The target is a transcriptional regulator from Acidithiobacillus, possibly a single domain of it: MNLISYLDEFGNSALAQALGVTPSLISQWKTGRRNISPESAIRIERATAGAVTRAELRPDIFGPLGGIRDQGAV

The starting nanobody, numbered sequentially along its chain, is: QVQLQESGGGLVQAGGSLRLSCAASGYSISNDIVGWYRQAPGKEREFVAAINSDGRTLYADSVKGRFTISRDNAKNTVYLQMNSLKPEDTAVYYCAAVDLSPGATVYWGQGTQVTVSS

Modelled complex:
């Protein structure tokens, strides 16, 4: 499922706690103010037990046509 | 030692119902997000439903309106009520509990088979 739907129902604080990051960073990811790094996409997938996948978060890297590195991601 | 044990799987005809249970031992899941996942032969494991500690729920679009996730913290157990079952629901069903501590430890069950015949 997409990150926005996950966060709309479960809130930002649970994921922030699981990742050891601030709820502000989660909010920036949700709104698109900050790109999600490939490393963070893997951590989100693990922290959601695969409910939100790395391919969903970064299809440009982990999707079927992946391999283009995104710049400036966190 | 942490163990999650699924039960309640079996063979059922299309349109039927099953109730899956995920009982935890050695660890309290009352503060965890608990989810159900399924994997059909030759397919990747997919998300089915999740419930958080506040009782809020999420469902995959393919099961919404047919499946209901619930939790009983006194029994350290999560349930999946599956109604209006279809042959495409045939899979091994796994529960997972997410410890929300930093590091995000995830505990998985061993799985229970659900087979829906037409």
């Amino acid at each position: 499922m997409n990150l926005i739907s996950y966060l709309d129902e479960f809130g930002n604080s649970a994921l922030a706690q699981a990742l050891g990051v601030t709820p502000s960073l989660i909010s920036q990811w949700k709104t698109g103010r900050r790109n999600i790094s490939p490393e963070s996409a893997i951590r989100i997938e693990r922290a959601t037990a695969g409910a939100v996948t790395r391919a969903e978060l970064r299809p440009d890297i982990f999707g079927p046509l992946g391999g283009i590195r995104d710049q400036g991601a966190v | 030692q942490v163990q999650l044990q699924e039960s309640g799987g079996g063979l059922v005809q299309a349109g039927g119902s099953l109730r899956l249970s995920c009982a935890a031992s050695g660890y309290s899941i009352s503060n965890d997000i608990v989810g159900w996942y399924r994997q059909a032969p030759g397919k990747e494991r997919e998300f089915v439903a999740a419930i958080n500690s506040d009782g809020r729920t999420l469902y995959a679009d393919s099961v919404k309106g047919r499946f209901t996730i619930s939790r009983d913290n006194a029994k350290n157990t999560v349930y999946l009520q599956m109604n209006s079952l279809k042959p495409e629901d045939t899979a091994v069903y796994y529960c997972a509990a997410v410890d929300l501590s930093p590091g995000a430890t995830v505990y998985w069950g061993q799985g229970t088979q659900v087979t829906v015949s037409s």

Every structure and every verdict on binding here comes from computation, not from experiment.

Q: What happens when the nanobody takes two mutations, Ile33 to Met in CDR1 and Leu100 to Phe in CDR3?

A: The mutant is a poorer predicted binder than the starting design, which remains the template. Met33 keeps the contact with the target's Phe10 and adds Tyr6, while Phe100 lies against the target's Ala14 and Ala18. However, the backbone hydrogen bonds from binder positions 100 and 103 to Ala18 both disappear. The ring may displace the loop, though either mutation could be responsible.

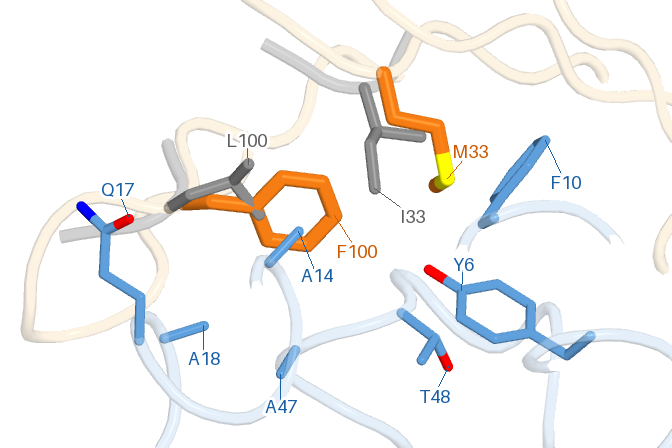
Leu100 to Phe and Ile33 to Met near the target's Tyr6, Phe10, Ala14 and Ala18, with old side chains gray, new ones orange and target residues blue. Only one of the repeated predictions is pictured each time, with dashes for its possible hydrogen bonds; some don't hold up in repeat predictions, and the text doesn't count them.

Q: How does CDR2 respond to Arg56 to Leu together with Leu58 to Arg?

A: The pair is predicted to be severely damaging, and no reliable pose emerges. In the template, Arg56 rests on the target's Glu9 and Phe10, and Leu58 on its Met1, Tyr6, Glu9 and Phe10. The swap removes a positive charge beside an acid and puts one into a largely hydrophobic patch, and either could be costly.

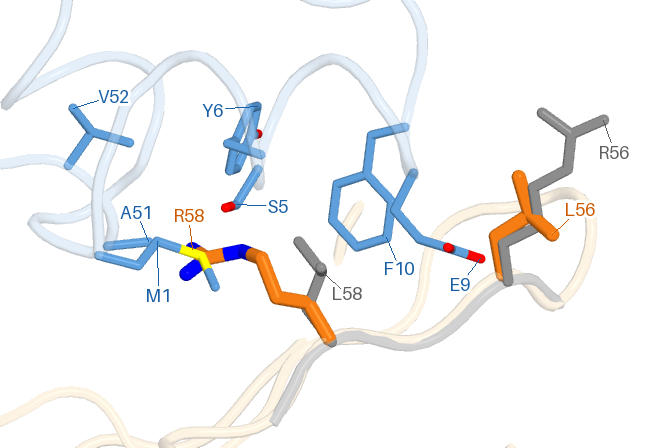
Arg56 to Leu and Leu58 to Arg, laid onto the template's pose near the target's Met1, Tyr6, Glu9 and Phe10.

Q: What about Ala104 to Gly, in CDR3?

A: This is predicted to diminish binding sharply. Ala104 sits against the target's Ala47, whereas glycine makes no lasting contact. The binder also loses the Gly103 hydrogen bond to Ala18 and the Arg56 contact with Glu9. One methyl group apparently helps seat the loop.

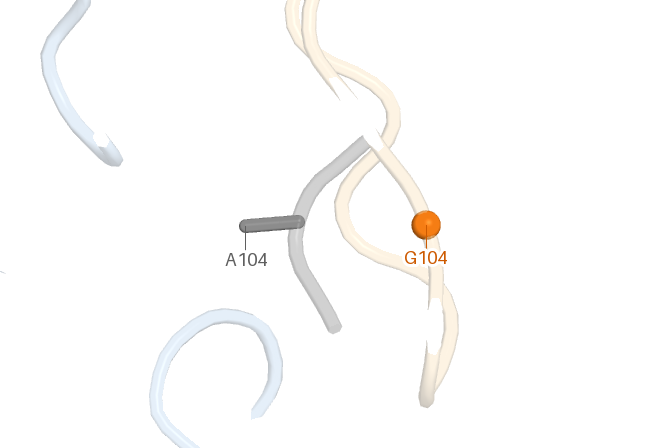
Ala104 to Gly, with the old binder laid onto the new pose and no target residue close enough to draw.

Q: How does Asp32 to Tyr fare in CDR1?

A: It gives a poorer predicted binder. Neither side chain keeps in touch with the target, so the contacts do not explain the loss.

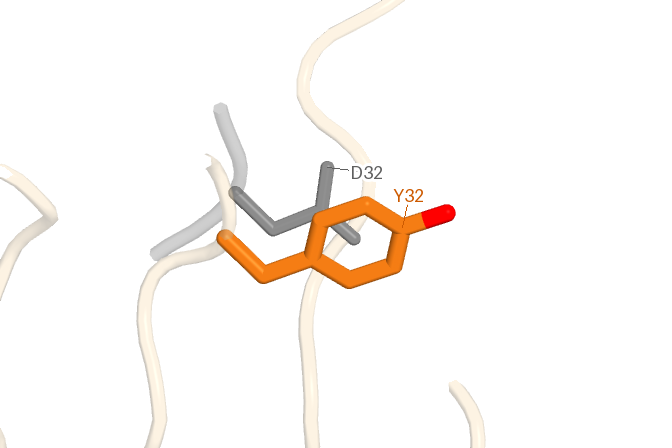
Asp32 to Tyr, with no target residue close enough to draw.

Q: What comes of Pro102 to Gly, in CDR3?

A: The mutation is predicted to boost binding, and this mutant becomes the template. Pro102 only grazes the target's Gln17 and Ala18, and Gly102 has no stable contact. Nearby, though, the binder's Leu100 now packs against Ala18 and Ala47, while Gly103 gives up its hydrogen bond to Ala18. Replacing a rigid proline plausibly lets the loop settle its leucine more snugly.

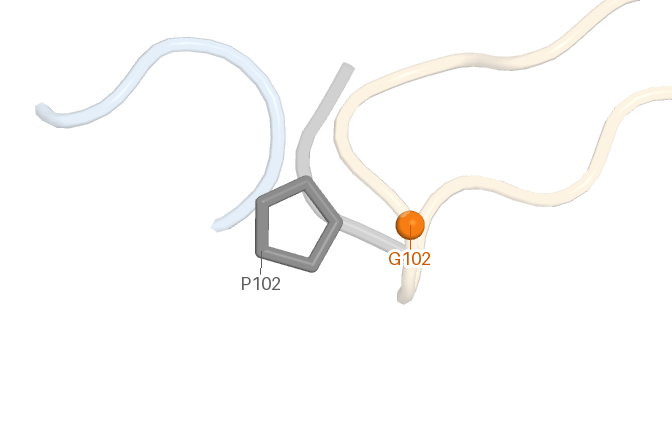
Pro102 to Gly, with the old binder laid onto the new pose and no target residue near enough to show.

Q: With Gly102 in place, what do Leu58 to Phe in CDR2 and Gly103 to Ile in CDR3 do?

A: They make a far poorer predicted binder, which docks differently. Residue 58 leaves the target's Met1, Tyr6, Glu9 and Phe10 for its Pro59 and Asp60. Ile103 lacks even the faint contact that glycine has with the target's Ala18. Added bulk at either position may be incompatible with the original fit.

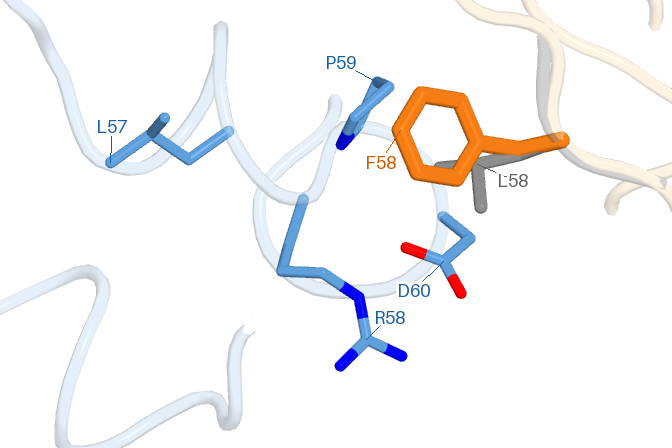
Leu58 to Phe near the target's Pro59 and Asp60, with the old binder laid onto the new pose.

Q: What does Arg56 to Leu do by itself?

A: It is predicted to be highly damaging, leaving no trustworthy pose. In this template, Arg56 forms a salt bridge with the target's Glu9, hydrogen-bonds to that residue's backbone, and packs against Glu9 and Phe10. Leucine can supply neither polar interaction. Because the mutation stands alone, it shows that the modelled complex depends on this arginine.

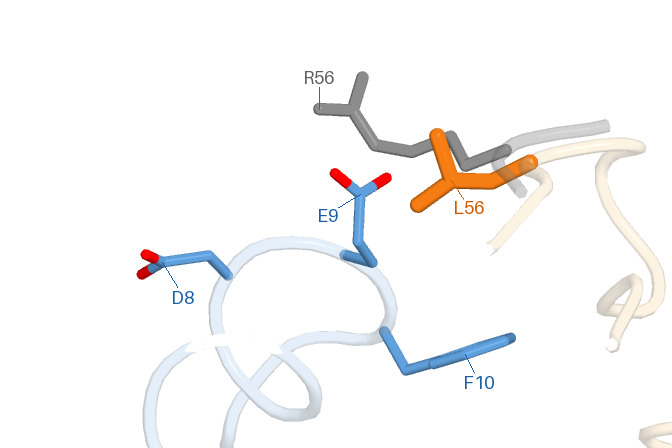
Arg56 to Leu beside the target's Asp8, Glu9 and Phe10.

Q: Suppose Asn52 to Asp in CDR2 is combined with Leu100 to Thr?

A: Predicted binding is greatly diminished. Asp52 still touches the target's Phe10, but brings a negative charge to an aromatic face. The shorter, more polar Thr100 keeps the target's Ala14 and Ala18 and loses Ala47. Both changes may suit these nonpolar surfaces less well, and added contacts from the binder's Tyr37 to Gly50 and Ala104 to Ala18 do not compensate.

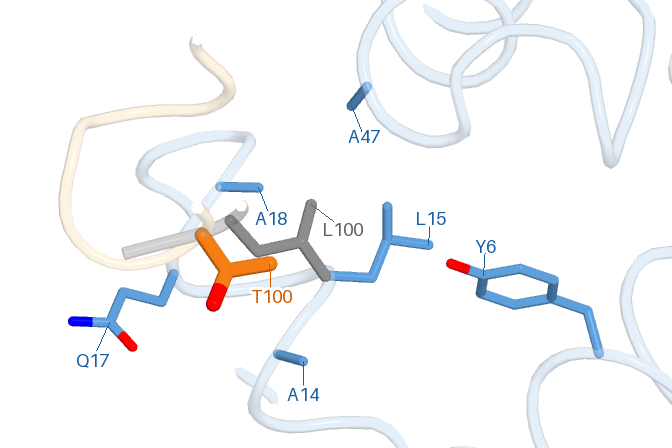
Leu100 to Thr among the target's Ala14, Ala18 and Ala47.

Q: What is the effect of Ala104 to Ser?

A: The result is a much poorer predicted binder. Ser104 keeps the target's Ala47, touches Ala18 and hydrogen-bonds to its backbone, and the binder's Tyr37 picks up Gly50. Yet the binder's Leu100 loses both Ala14 and Ala47. The new bond seems to come at the expense of hydrophobic packing. Taken with the glycine result, this suggests that position 104 needs a small, nonpolar side chain.

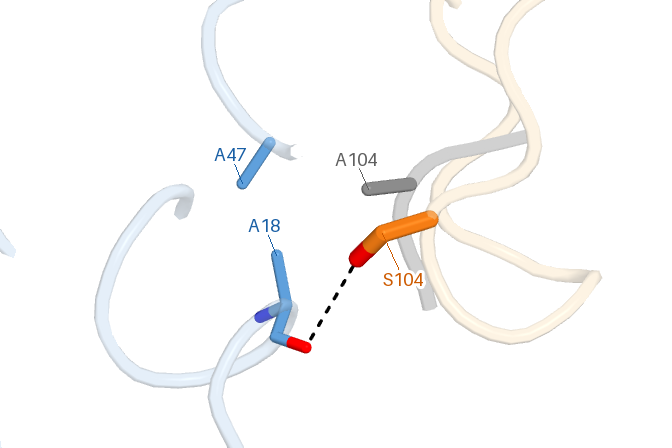
Ala104 to Ser beside the target's Ala18 and Ala47.

Q: How do Ile33 to Pro and Arg56 to Val perform together?

A: They are predicted to be very damaging, and the complex cannot be modelled with confidence. Both original residues lean on the target's Phe10. Valine, like leucine, cannot form the salt bridge to its Glu9, which could account for the result. Proline may also distort CDR1, but its share is unknown.

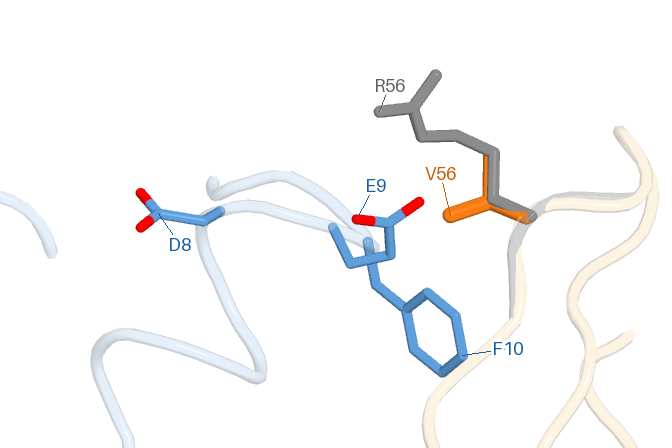
Arg56 to Val, laid onto the template's pose near the target's Asp8, Glu9 and Phe10.

Q: And Thr57 to Ile, in CDR2?

A: This is predicted to be tolerated, with essentially no change, and the template stays as it is. Both side chains merely brush the target's Glu9 and Phe10, and the only addition is a contact from the binder's Tyr37 to Gly50. Although it lies between two interface residues, position 57 appears to contribute little.

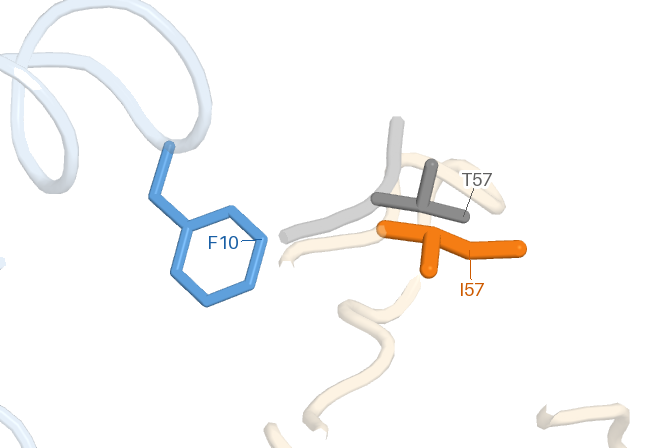
Thr57 to Ile near the target's Phe10.

Q: What follows from Val98 to Pro with Leu100 to Val, both in CDR3?

A: The mutant is a far poorer predicted binder, with no dependable pose. In the template, Val98 only skims the target's Ala47 and Ala49, while Leu100 spans Ala14, Ala18 and Ala47. Valine may be too short for that span, and proline may strain the base of the loop, but the two effects cannot be separated.

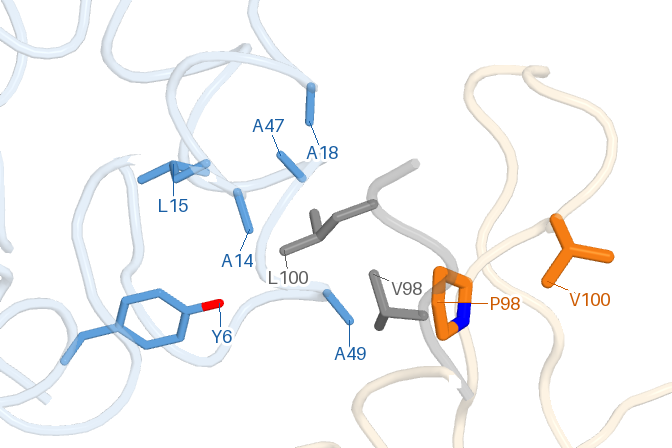
Val98 to Pro and Leu100 to Val, laid onto the template's pose near the target's Ala14, Ala18, Ala47 and Ala49.

Q: Where do Asp32 to Phe and Val98 to Ile lead?

A: The combination is predicted to be advantageous, and both mutations join Gly102 in the template. One carbon larger than valine, Ile98 packs against the target's Thr48 and Ala49, although the binder's Leu100 lets go of Ala47. Phe32, like aspartate, has no persistent target contact. The isoleucine is the likelier source of the gain, but neither mutation is tested alone.

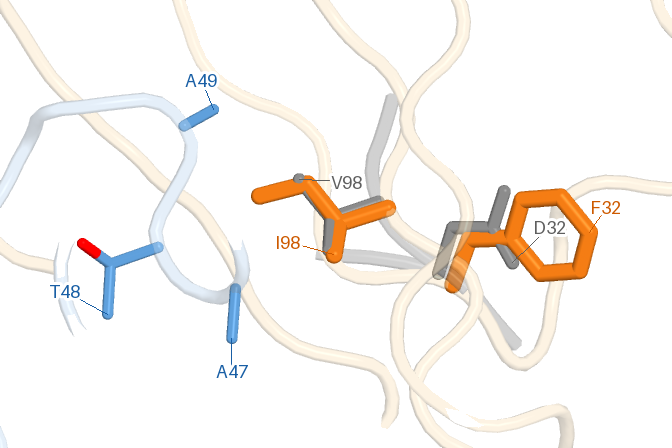
Val98 to Ile and Asp32 to Phe, with the target's Ala47, Thr48 and Ala49.

Q: What happens with Asn52 to Trp and Ala104 to Tyr?

A: These are predicted to diminish binding heavily, and the pose shifts. Trp52 reaches beyond the target's Phe10 to Thr48 and Ala49, while residue 104 moves from Ala47 to Arg46. The binder's Ile33 loses Phe10, its Tyr37 loses the hydrogen bond to Thr48, and its Phe47 trades Met1 for Gly50. One or both rings probably crowd a close-fitting interface.

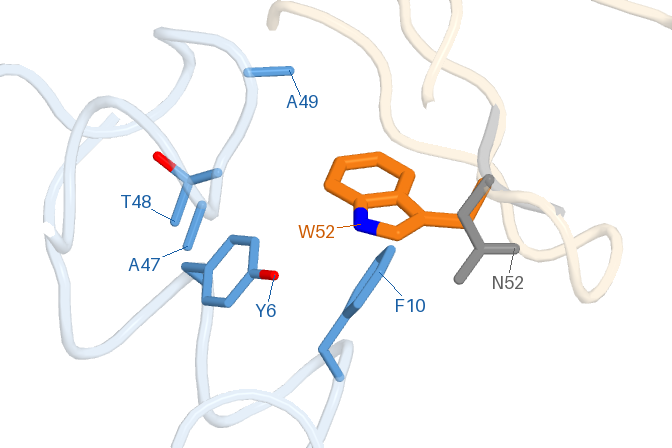
Asn52 to Trp near the target's Phe10, Thr48 and Ala49, with the old binder laid onto the new pose.

Q: What about Leu100 to Arg alone?

A: It is predicted to be severely damaging, and no convincing pose is found. Leu100 covers the target's Ala14 and Ala18, whose methyl groups offer nothing to a long, charged side chain. Every mutant that replaces this leucine fares worse, consistent with a site that selects for both shape and hydrophobicity, though only arginine is tested singly.

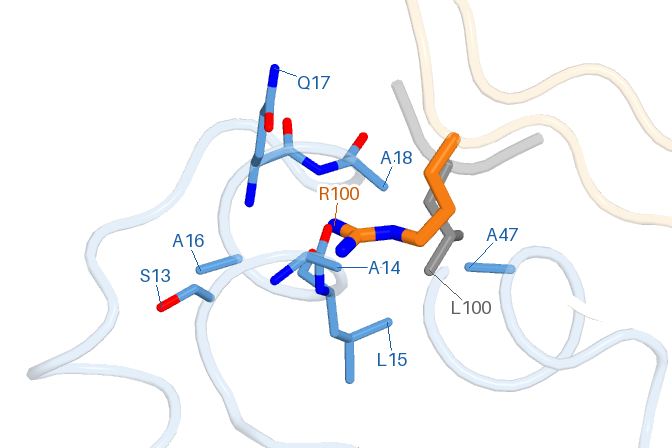
Leu100 to Arg, laid onto the template's pose near the target's Ala14, Ala18 and Ala47.

Q: How does CDR3 take Ser101 to Leu with Gly103 to Val?

A: This mutant is a poorer predicted binder. Before and after, residue 101 just grazes the target's Gln17, and residue 103 its Ala18. The contacts give no explanation, though the loop may need the backbone freedom of glycine at 103.

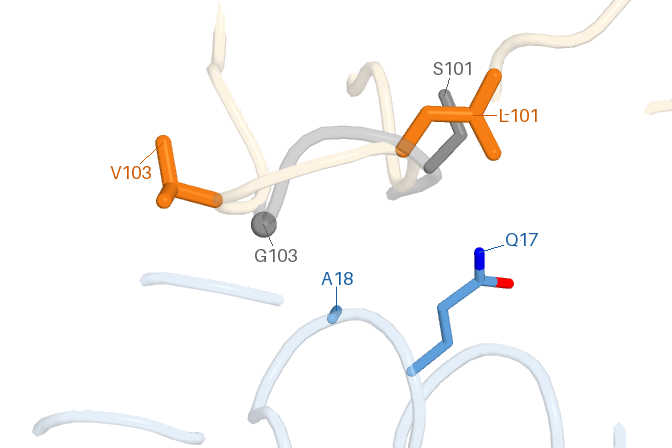
Ser101 to Leu and Gly103 to Val beside the target's Gln17 and Ala18.

The best design overall carries Asp32 to Phe, Val98 to Ile and Pro102 to Gly. It is a better predicted binder than the starting nanobody, with a confidently modelled interface: QVQLQESGGGLVQAGGSLRLSCAASGYSISNFIVGWYRQAPGKEREFVAAINSDGRTLYADSVKGRFTISRDNAKNTVYLQMNSLKPEDTAVYYCAAIDLSGGATVYWGQGTQVTVSS

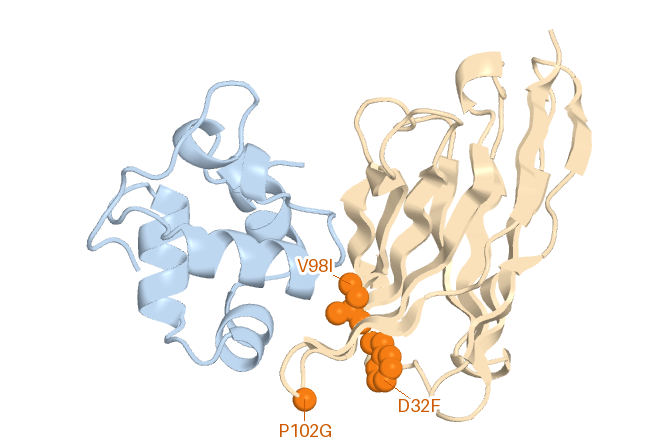
The whole final complex, with the target pale blue, the binder pale orange and the side chains that differ from the start as orange spheres.

For this target, the predictions favor close, mostly hydrophobic packing supported by a few polar links. The binder's Ile33, Ala50, Asn52, Arg56 and Leu58 surround the target's Phe10. Position 56 calls for arginine to pair with the target's Glu9, and leucine at 58 also covers Met1 and Tyr6.

In the framework, Tyr37 hydrogen-bonds to the backbone of the target's Thr48 and Ala49, Phe47 rests on Met1 and Ala51, and Trp108 joins CDR3's Val106 on Ala49. None of these is mutated, so their roles rest on modelled contacts alone.

In CDR3, the predictions favor leucine at 100 against the target's Ala14 and Ala18, alanine at 104 against Ala47, glycine at 102 and probably 103, and most likely isoleucine at 98 against Thr48 and Ala49. They weigh against removing the charge at 56, adding charge at 100, and making 104 smaller or polar. Less certainly, since those mutations come in pairs, they also disfavor large rings at 52, 58, 100 and 104, and proline at 33 or 98.